# Shaping a minibinder for a Paracoccus AhpD-family protein

A tryptophan, with methionine and phenylalanine neighbors, marks the site on our target, an alkylhydroperoxidase-like protein of the AhpD family from Paracoccus. We start from a 65-residue minibinder. However plausible they look, all structures and binding effects here are predictions, not measurements.

Target: MTPRMTDHFDRTRTGYRALTGFEAALQAGPLEPKLLHLVKLRASQINGCAFCIQMHTAEALQDGETHLRLHMVAGWRDSPLFSDRERAALAWTEALTLIAQTGAPDADWQAVEAAFSPDERAWLTLAIGAINLWNRVQVGLRAPHAMGLPAERADAA

Starting binder: RRRLRYTPEESKLIDDFLDIFDVTREEFEALASEYFPPGVNLEDFFRNPQAKLYFKNQLERYLKQ

The predicted pose of the binder on its target:
């Protein structure tokens, strides 16, 4: 599959820098890394970004996530393996990723209010927007797939 | 001294990475030999927006210990 653009980075350099600065701010914020990995993975599954799925799976495993939980993220509603906090974040992720269909319903927001502080709610909402932005850039421009992420093969010897 | 493991095109992509993420060549090279063994397509890697961010995240983990 041929990328639609190979030079979009050069054309949007300052925008890309702003996006990576946002990611740094998100990492420094109040949301725990394992939760963010689940949010990013779920949005990426819905949006069909294969590289994003690979990346967020690899980072989740580095932070102590299990393969079983990662495989069950797609079916989280029917799974007992996710906490109320994780379920609230996943529901909000789906609601906002599919916002044209869902309208961001009050029930999903109420679950977020129950599980997250005001600062965390704001960061969660921004994080969901950001991963959707990344998904759209990757899929929309057919970014070249980068195979063989080192975290999956570090310490092979 | 690190060897000539990069083509001119690869070197340009690496220089762009260093500039965007405010990373020194020395910091980059600290992880690069393990991260990019022979056979990894560096052009595909560095032209993937999320792969660059992923490598930056890996570099931060490496440098923090």
């Amino acid at each position: 599959m041929t990328p639609r653009m190979t030079d979009h980075f050069d054309r949007t350099r300052t925008g890309y820098r702003a996006l990576t600065g946002f990611e740094a701010a998100l990492q420094a914020g109040p949301l725990e890394p394992k939760l963010l990995h689940l949010v990013k993975l779920r949005a990426s599954q819905i949006n069909g970004c294969a590289f994003c799925i690979q990346m967020h799976t690899a980072e989740a495993l580095q932070d102590g996530e299990t393969h079983l939980r990662l495989h069950m993220v797609a079916g989280w509603r029917d799974s007992p393996l996710f906490s109320d906090r994780e379920r609230a974040a996943l529901a909000w992720t789906e609601a906002l990723t599919l916002i044209a269909q869902t309208g961001a319903p009050d029930a999903d927001w109420q679950a977020v209010e129950a599980a997250f502080s005001p600062d965390e709610r704001a960061w969660l909402t921004l994080a969901i927007g950001a991963i959707n932005l990344w998904n759209r850039v990757q899929v929309g421009l057919r970014a070249p797939h980068a195979m063989g992420l080192p975290a999956e093969r570090a310490d092979a010897a | 001294r690190r060897r000539l493991r990069y083509t001119p095109e690869e070197s340009k992509l690496i220089d762009d990475f260093l500039d965007i993420f405010d990373v020194t060549r020395e910091e980059f090279e600290a992880l690069a030999s393990e991260y990019f063994p022979p056979g990894v397509n560096l052009e595909d890697f560095f032209r993937n927006p999320q792969a660059k961010l992923y490598f930056k995240n890996q570099l931060e983990r490496y440098l923090k210990q």

Each step swaps binder residues in the running best, and only an improvement is carried forward.

## Step 1

What is the effect of Asp16→Asn + Gln50→Thr on binding? Strongly negative, by prediction, so the starting design stays. There, Asp16 pairs with target Arg13, and Gln50 lies against target Phe51, Met55, Trp134 and Gln138. The variant cannot be placed reliably. Threonine may be too short for that pocket, though either swap could be responsible.

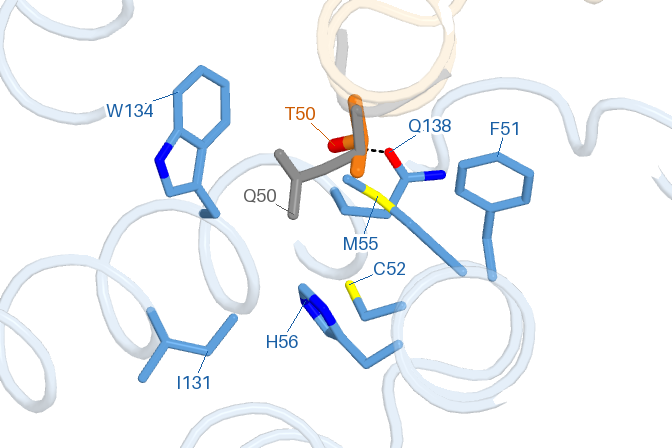
Gln50→Thr near target Phe51, Met55 and Trp134, with the old side chain gray, the new one orange and target residues blue. Throughout, dashed lines are the polar contacts of just the one model drawn; the discussion ignores those that don't recur across predictions.

## Step 2

Does Asp16→Val + Gln50→Met outperform the running best? Yes, it is predicted to, and it becomes the running best. Valine gives up the salt bridge to target Arg13 but keeps touching target Phe9, and removes a negative charge beside target Asp10. Methionine retains glutamine's contacts and adds target Cys52. Its flexible, nonpolar chain plausibly suits this greasy pocket, but the swaps share the credit.

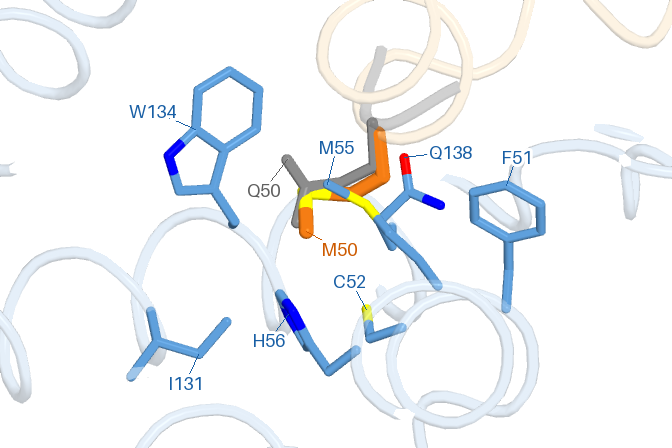
Gln50→Met among target Phe51, Cys52, Met55, Trp134 and Gln138.

## Step 3

Should we expect Asp19→Ala + Lys52→Ile + Tyr54→Trp to boost binding? No, expect a decline. Isoleucine still meets target Phe9, and tryptophan adds target Ala151 to tyrosine's contacts. Alanine, however, cannot form the salt bridge to target Arg13, a loss that may outweigh that gain.

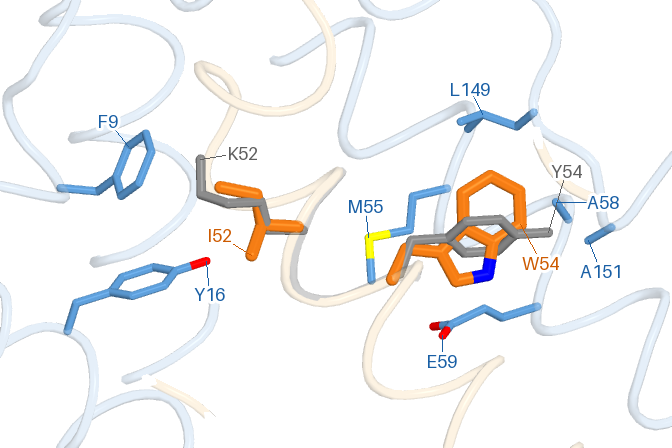
Tyr54→Trp and Lys52→Ile with target Phe9, Met55, Glu59 and Ala151.

## Step 4

Does Ile20→Val + Glu34→Arg + Tyr35→Leu impair binding? No, predicted binding improves, and this is the new running best. Valine keeps isoleucine's contacts with target Phe9, Arg13 and Tyr16. Glu34 had no lasting partner, whereas arginine forms a salt bridge with target Glu152 and a backbone hydrogen bond with target Arg153. Position 35 moves from target Pro150 to Ala151 and Glu152, while binder Phe36 and Val40 gain target Met147. Together, the swaps seem to secure the target's C-terminal loop.

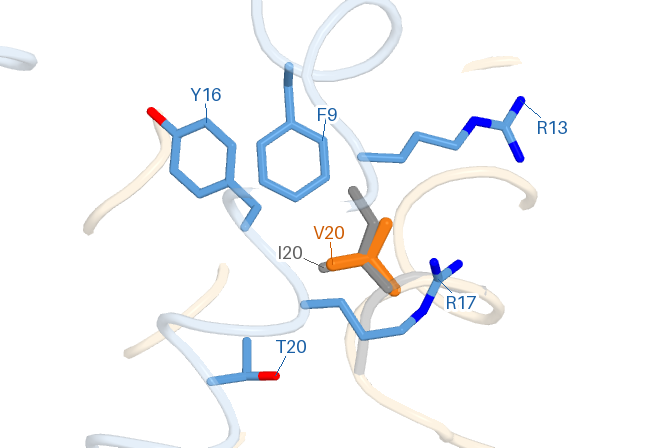
Ile20→Val beside target Phe9, Arg13 and Tyr16.

## Step 5

What follows for target engagement from Val16→Ile + Val20→Leu? Probably weaker engagement, the prediction says. Isoleucine touches the same target residues as valine, while leucine trades target Phe9 for Arg17. Losing that aromatic neighbor may matter more than gaining nonpolar bulk.

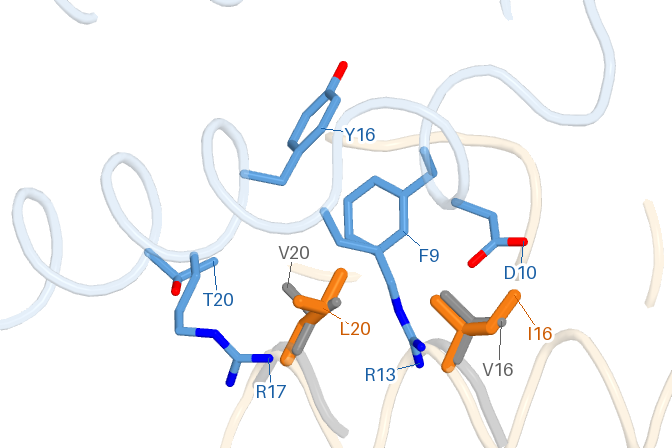
Val20→Leu and Val16→Ile near target Phe9, Arg13, Tyr16 and Arg17.

## Step 6

Would the binder do better or worse after Leu35→Phe + Arg47→Ala + Pro49→Gly? Much worse, as computed. Alanine keeps arginine's neighbors, but glycine gives up proline's contacts with target His8, Tyr16 and Trp134, and may loosen the start of the binder's fourth helix. Phenylalanine shifts to target Leu149, and binder Arg34 loses its salt bridge.

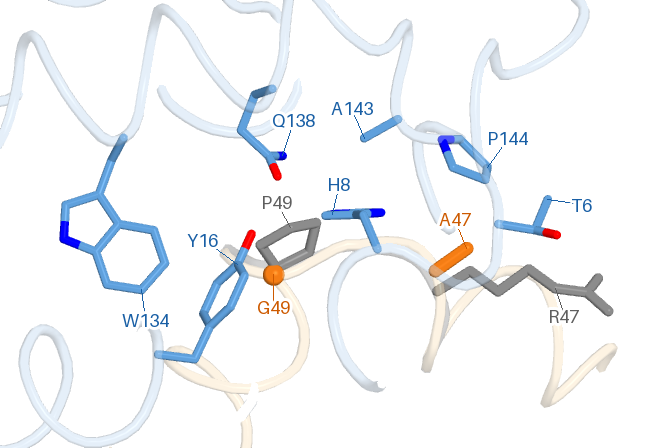
Pro49→Gly and Arg47→Ala with target Thr6, His8, Tyr16, Trp134 and Pro144.

## Step 7

What is the predicted effect of Val20→Phe + Leu35→Ser + Asn57→Tyr? Negative. Phenylalanine adds target Arg17, but binder Asp19 loses its salt bridge to that residue. Serine leaves target Glu152, and tyrosine drops asparagine's hydrogen bond to target Glu59. The larger rings may be displacing useful polar pairings.

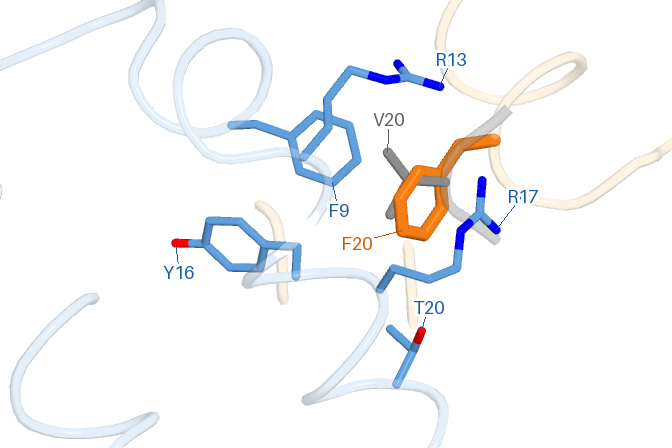
Val20→Phe alongside target Phe9, Arg13, Tyr16 and Arg17.

## Step 8

Is it fair to say that Pro37→Asp + Lys52→Pro + Arg61→Ile beats the running best? No, it is predicted to fall far short. Isoleucine cannot reproduce arginine's hydrogen bond to target Gln62 or its salt bridge to target Asp63. Position 37 stays peripheral. Proline at 52 still touches target Phe9 but may strain its helix.

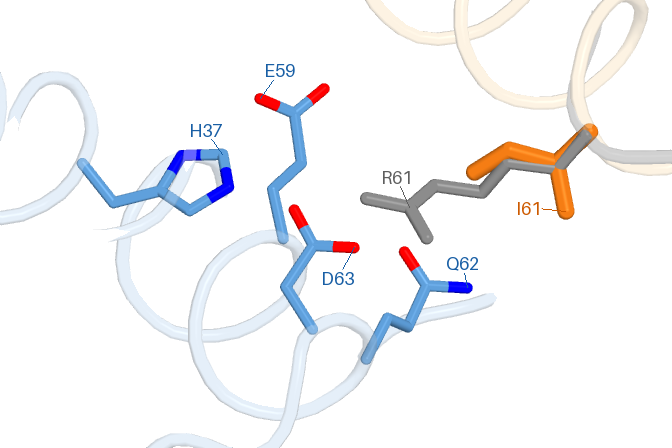
Arg61→Ile near target Glu59, Gln62 and Asp63.

## Step 9

Is a boost likely from Arg34→Phe + Glu60→Phe? No, a decline is predicted. Phenylalanine at 34 only grazes target Pro150, forfeiting the pairing with target Glu152, and binder Leu35 and Phe36 lose loop contacts too. Position 60, which had merely brushed target Gln27, finds no partner to compensate.

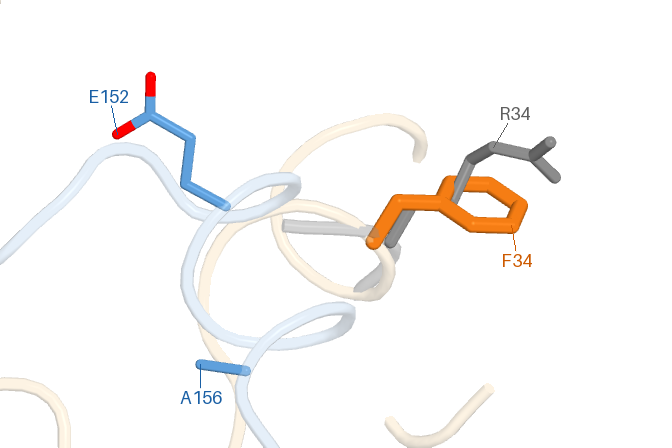
Arg34→Phe with target Glu152 and Ala156.

## Step 10

Is binding impaired by Val16→Leu + Leu35→Phe + Phe45→Met? Yes, severely in the prediction. Leucine at 16 keeps valine's neighbors, although binder Asp19 loses its bridge to target Arg13. Position 35 slips off target Glu152, and both position 45 and binder Phe36 lose target Met147. The nonpolar cluster holding the loop appears sensitive to shape.

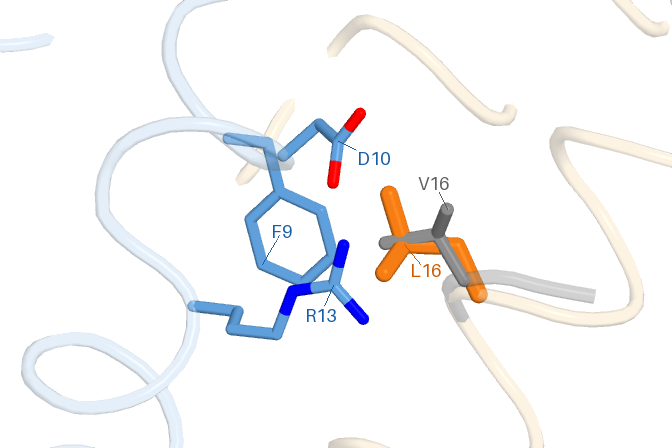
Val16→Leu next to target Phe9, Asp10 and Arg13.

## Step 11

How should Leu42→Ser + Arg47→Met change engagement? It is expected to become far weaker. Methionine adds target Pro3 to arginine's contacts with Thr6 and Pro144, yet the binder shifts and its Arg34 loses target Glu152. Leu42 hardly reached the target, so it may instead support the binder's own fold, a job serine would do poorly.

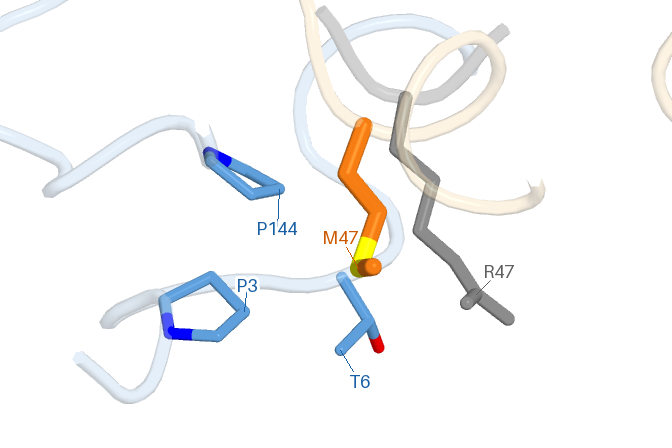
Arg47→Met by target Pro3, Thr6 and Pro144.

## Step 12

Does the binder fare better or worse after Pro37→Asn + Pro49→Met + Gln58→Ile? Far worse, as modelled. Methionine keeps target Tyr16 and Trp134 but trades His8 for Phe9, and isoleucine loses glutamine's hydrogen bond to target Gln62. Position 37 remains marginal. Removing the prolines may also cost rigidity.

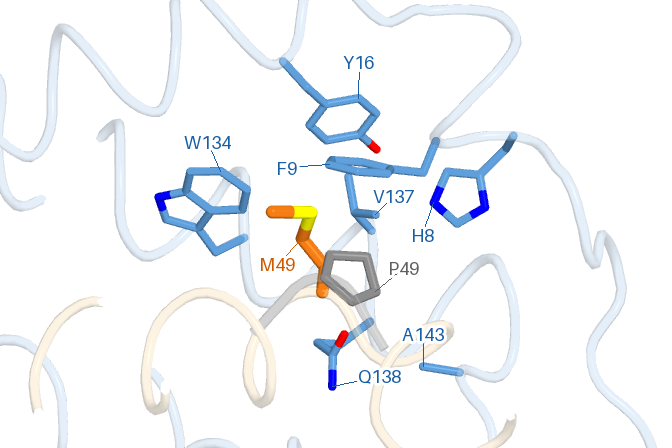
Pro49→Met amid target His8, Phe9, Tyr16 and Trp134.

## Step 13

What effect does Ser33→Met + Lys52→Trp + Asn57→Thr have? A strongly negative one, by prediction. Threonine loses asparagine's hydrogen bonds to target Gln27 and Glu59, perhaps for lack of reach. Despite its size, tryptophan only skims target Phe9, which lysine lay against, and methionine finds no steady partner.

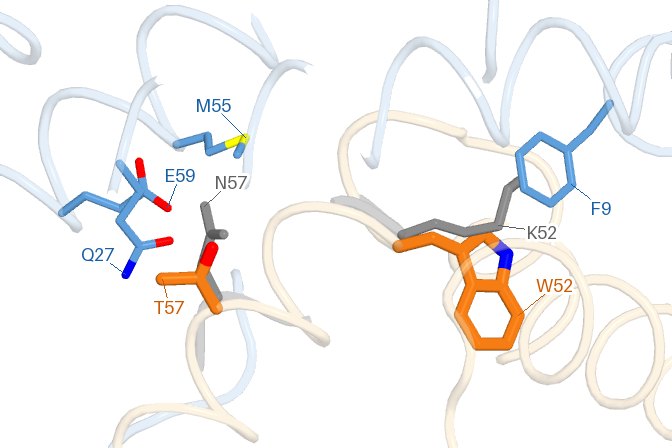
Asn57→Thr and Lys52→Trp with target Phe9, Gln27 and Glu59.

## Step 14

Can we say that Val16→Ile + Arg47→Glu + Leu53→Phe outperforms the running best? No, predicted performance is on par, so the swaps are not kept. Isoleucine preserves valine's contacts, and glutamate hydrogen-bonds to the backbone of target His8 and Phe9. Phenylalanine gains target Tyr16, Leu19 and Thr20 but leaves Met55, while binder Asp19 loses its bridge to target Arg13. Gains and losses may simply cancel.

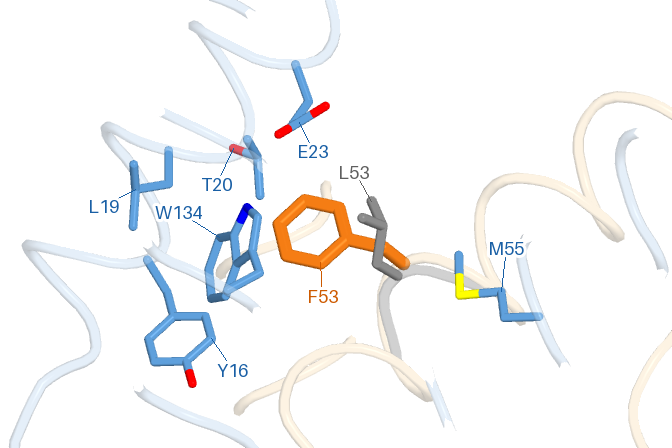
Leu53→Phe among target Tyr16, Leu19, Thr20, Met55 and Trp134.

## Step 15

Should Phe21→Trp + Pro38→Gly + Arg61→Met strengthen binding? No, expect a steep decline. No trustworthy binding position emerges, so any explanation is tentative. Tryptophan may crowd target Phe9 and Thr20, where phenylalanine sat, glycine may slacken a binder loop, and methionine has no charge to offer target Asp63.

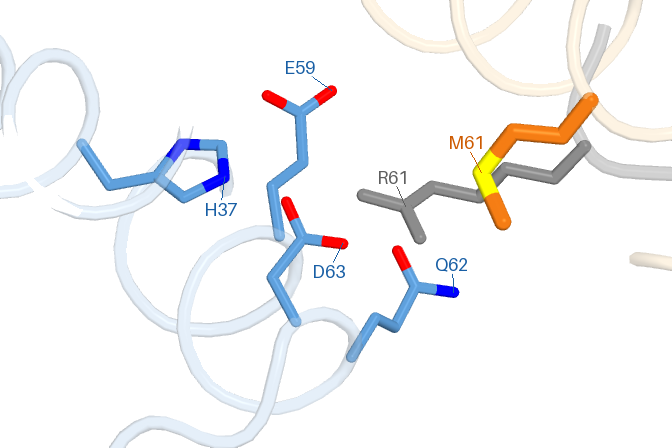
Arg61→Met close to target Glu59, Gln62 and Asp63.

## Step 16

Does Arg34→Tyr + Pro38→Asp harm binding? Yes, the predicted harm is large. Tyrosine rests against target Ala154 instead of pairing with Glu152, and binder Phe36 and Val40 let go of target Met147. Neither residue at 38 holds a target contact, so any effect there is probably indirect.

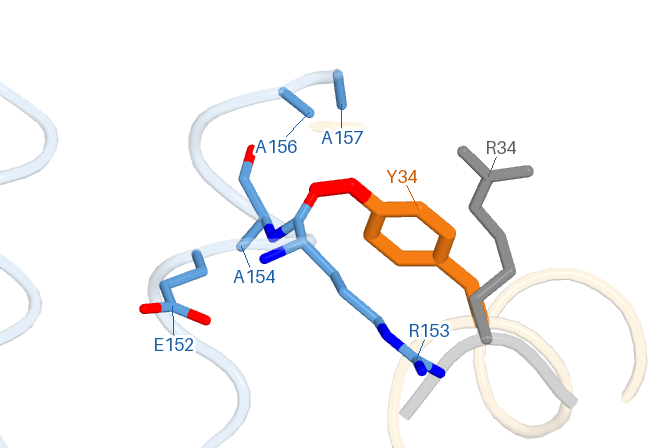
Arg34→Tyr near target Glu152, Arg153 and Ala154.

## Step 17

What would Phe36→Leu + Pro37→Lys + Met50→Asp mean for engagement? A far weaker hold is predicted, with no dependable model of the complex. Aspartate would bury a charge in methionine's largely nonpolar pocket, which is usually costly. The swaps also remove the ring that met target Met147 and Pro150, and the proline next to it, so the blame cannot be assigned.

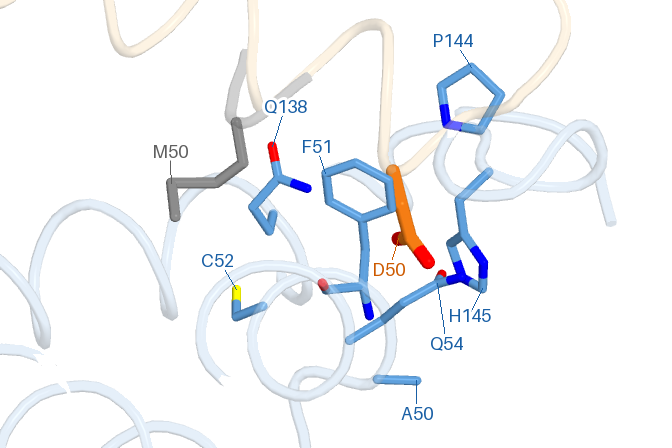
Met50→Asp, with the variant laid onto the earlier design's pose, near target Phe51, Cys52 and Gln138.

## Step 18

Would the binder hold its target more or less tightly after Arg34→Ile + Arg61→Lys? Less tightly, it is predicted. Lysine preserves the hydrogen bond to target Gln62 and the salt bridge to Asp63. Isoleucine makes no lasting contact, and binder Leu35 and Phe36 lose loop contacts, making position 34 the likelier cause.

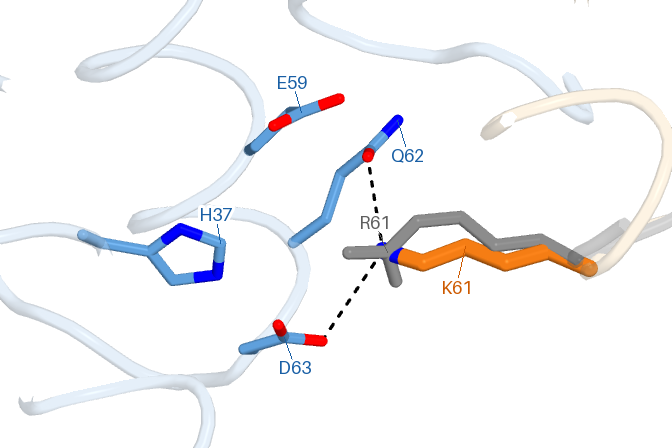
Arg61→Lys beside target Gln62 and Asp63.

## What this target wants from a binder

The best design comes from step 4. It carries Asp16→Val + Ile20→Val + Glu34→Arg + Tyr35→Leu + Gln50→Met and is predicted to bind far better than the start.

Final binder: RRRLRYTPEESKLIDVFLDVFDVTREEFEALASRLFPPGVNLEDFFRNPMAKLYFKNQLERYLKQ

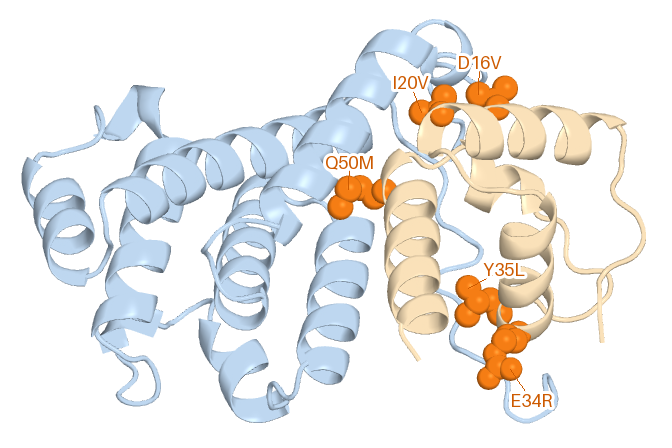
The final complex, with the target pale blue, the binder pale orange and the side chains that differ from the start as orange spheres.

Every step changed several residues, so single-position preferences are inferences. At the center, the predictions favor binder Met50 in the pocket of target Phe51, Met55 and Trp134, with a rigid Pro49 and a nonpolar residue at 53. Near target Phe9, they favor compact valines at binder positions 16 and 20, with Asp19 facing target Arg13 and Arg17.

Along the target's C-terminal loop, they favor binder Arg34 opposite Glu152, supported by the nonpolar Leu35, Phe36 and Phe45. Every variant replacing that arginine fared worse. Along the binder's last helix, they favor hydrogen-bonding side chains at 57 and 58, and a positive charge at 61 for target Asp63.

The predictions discourage short polar or charged residues at 50, extra bulk at 20, uncharged residues at 34 or 61, and removal of the prolines at 37, 38 and 49. A side chain that touches more of the target is no bargain if its neighbors lose their hold.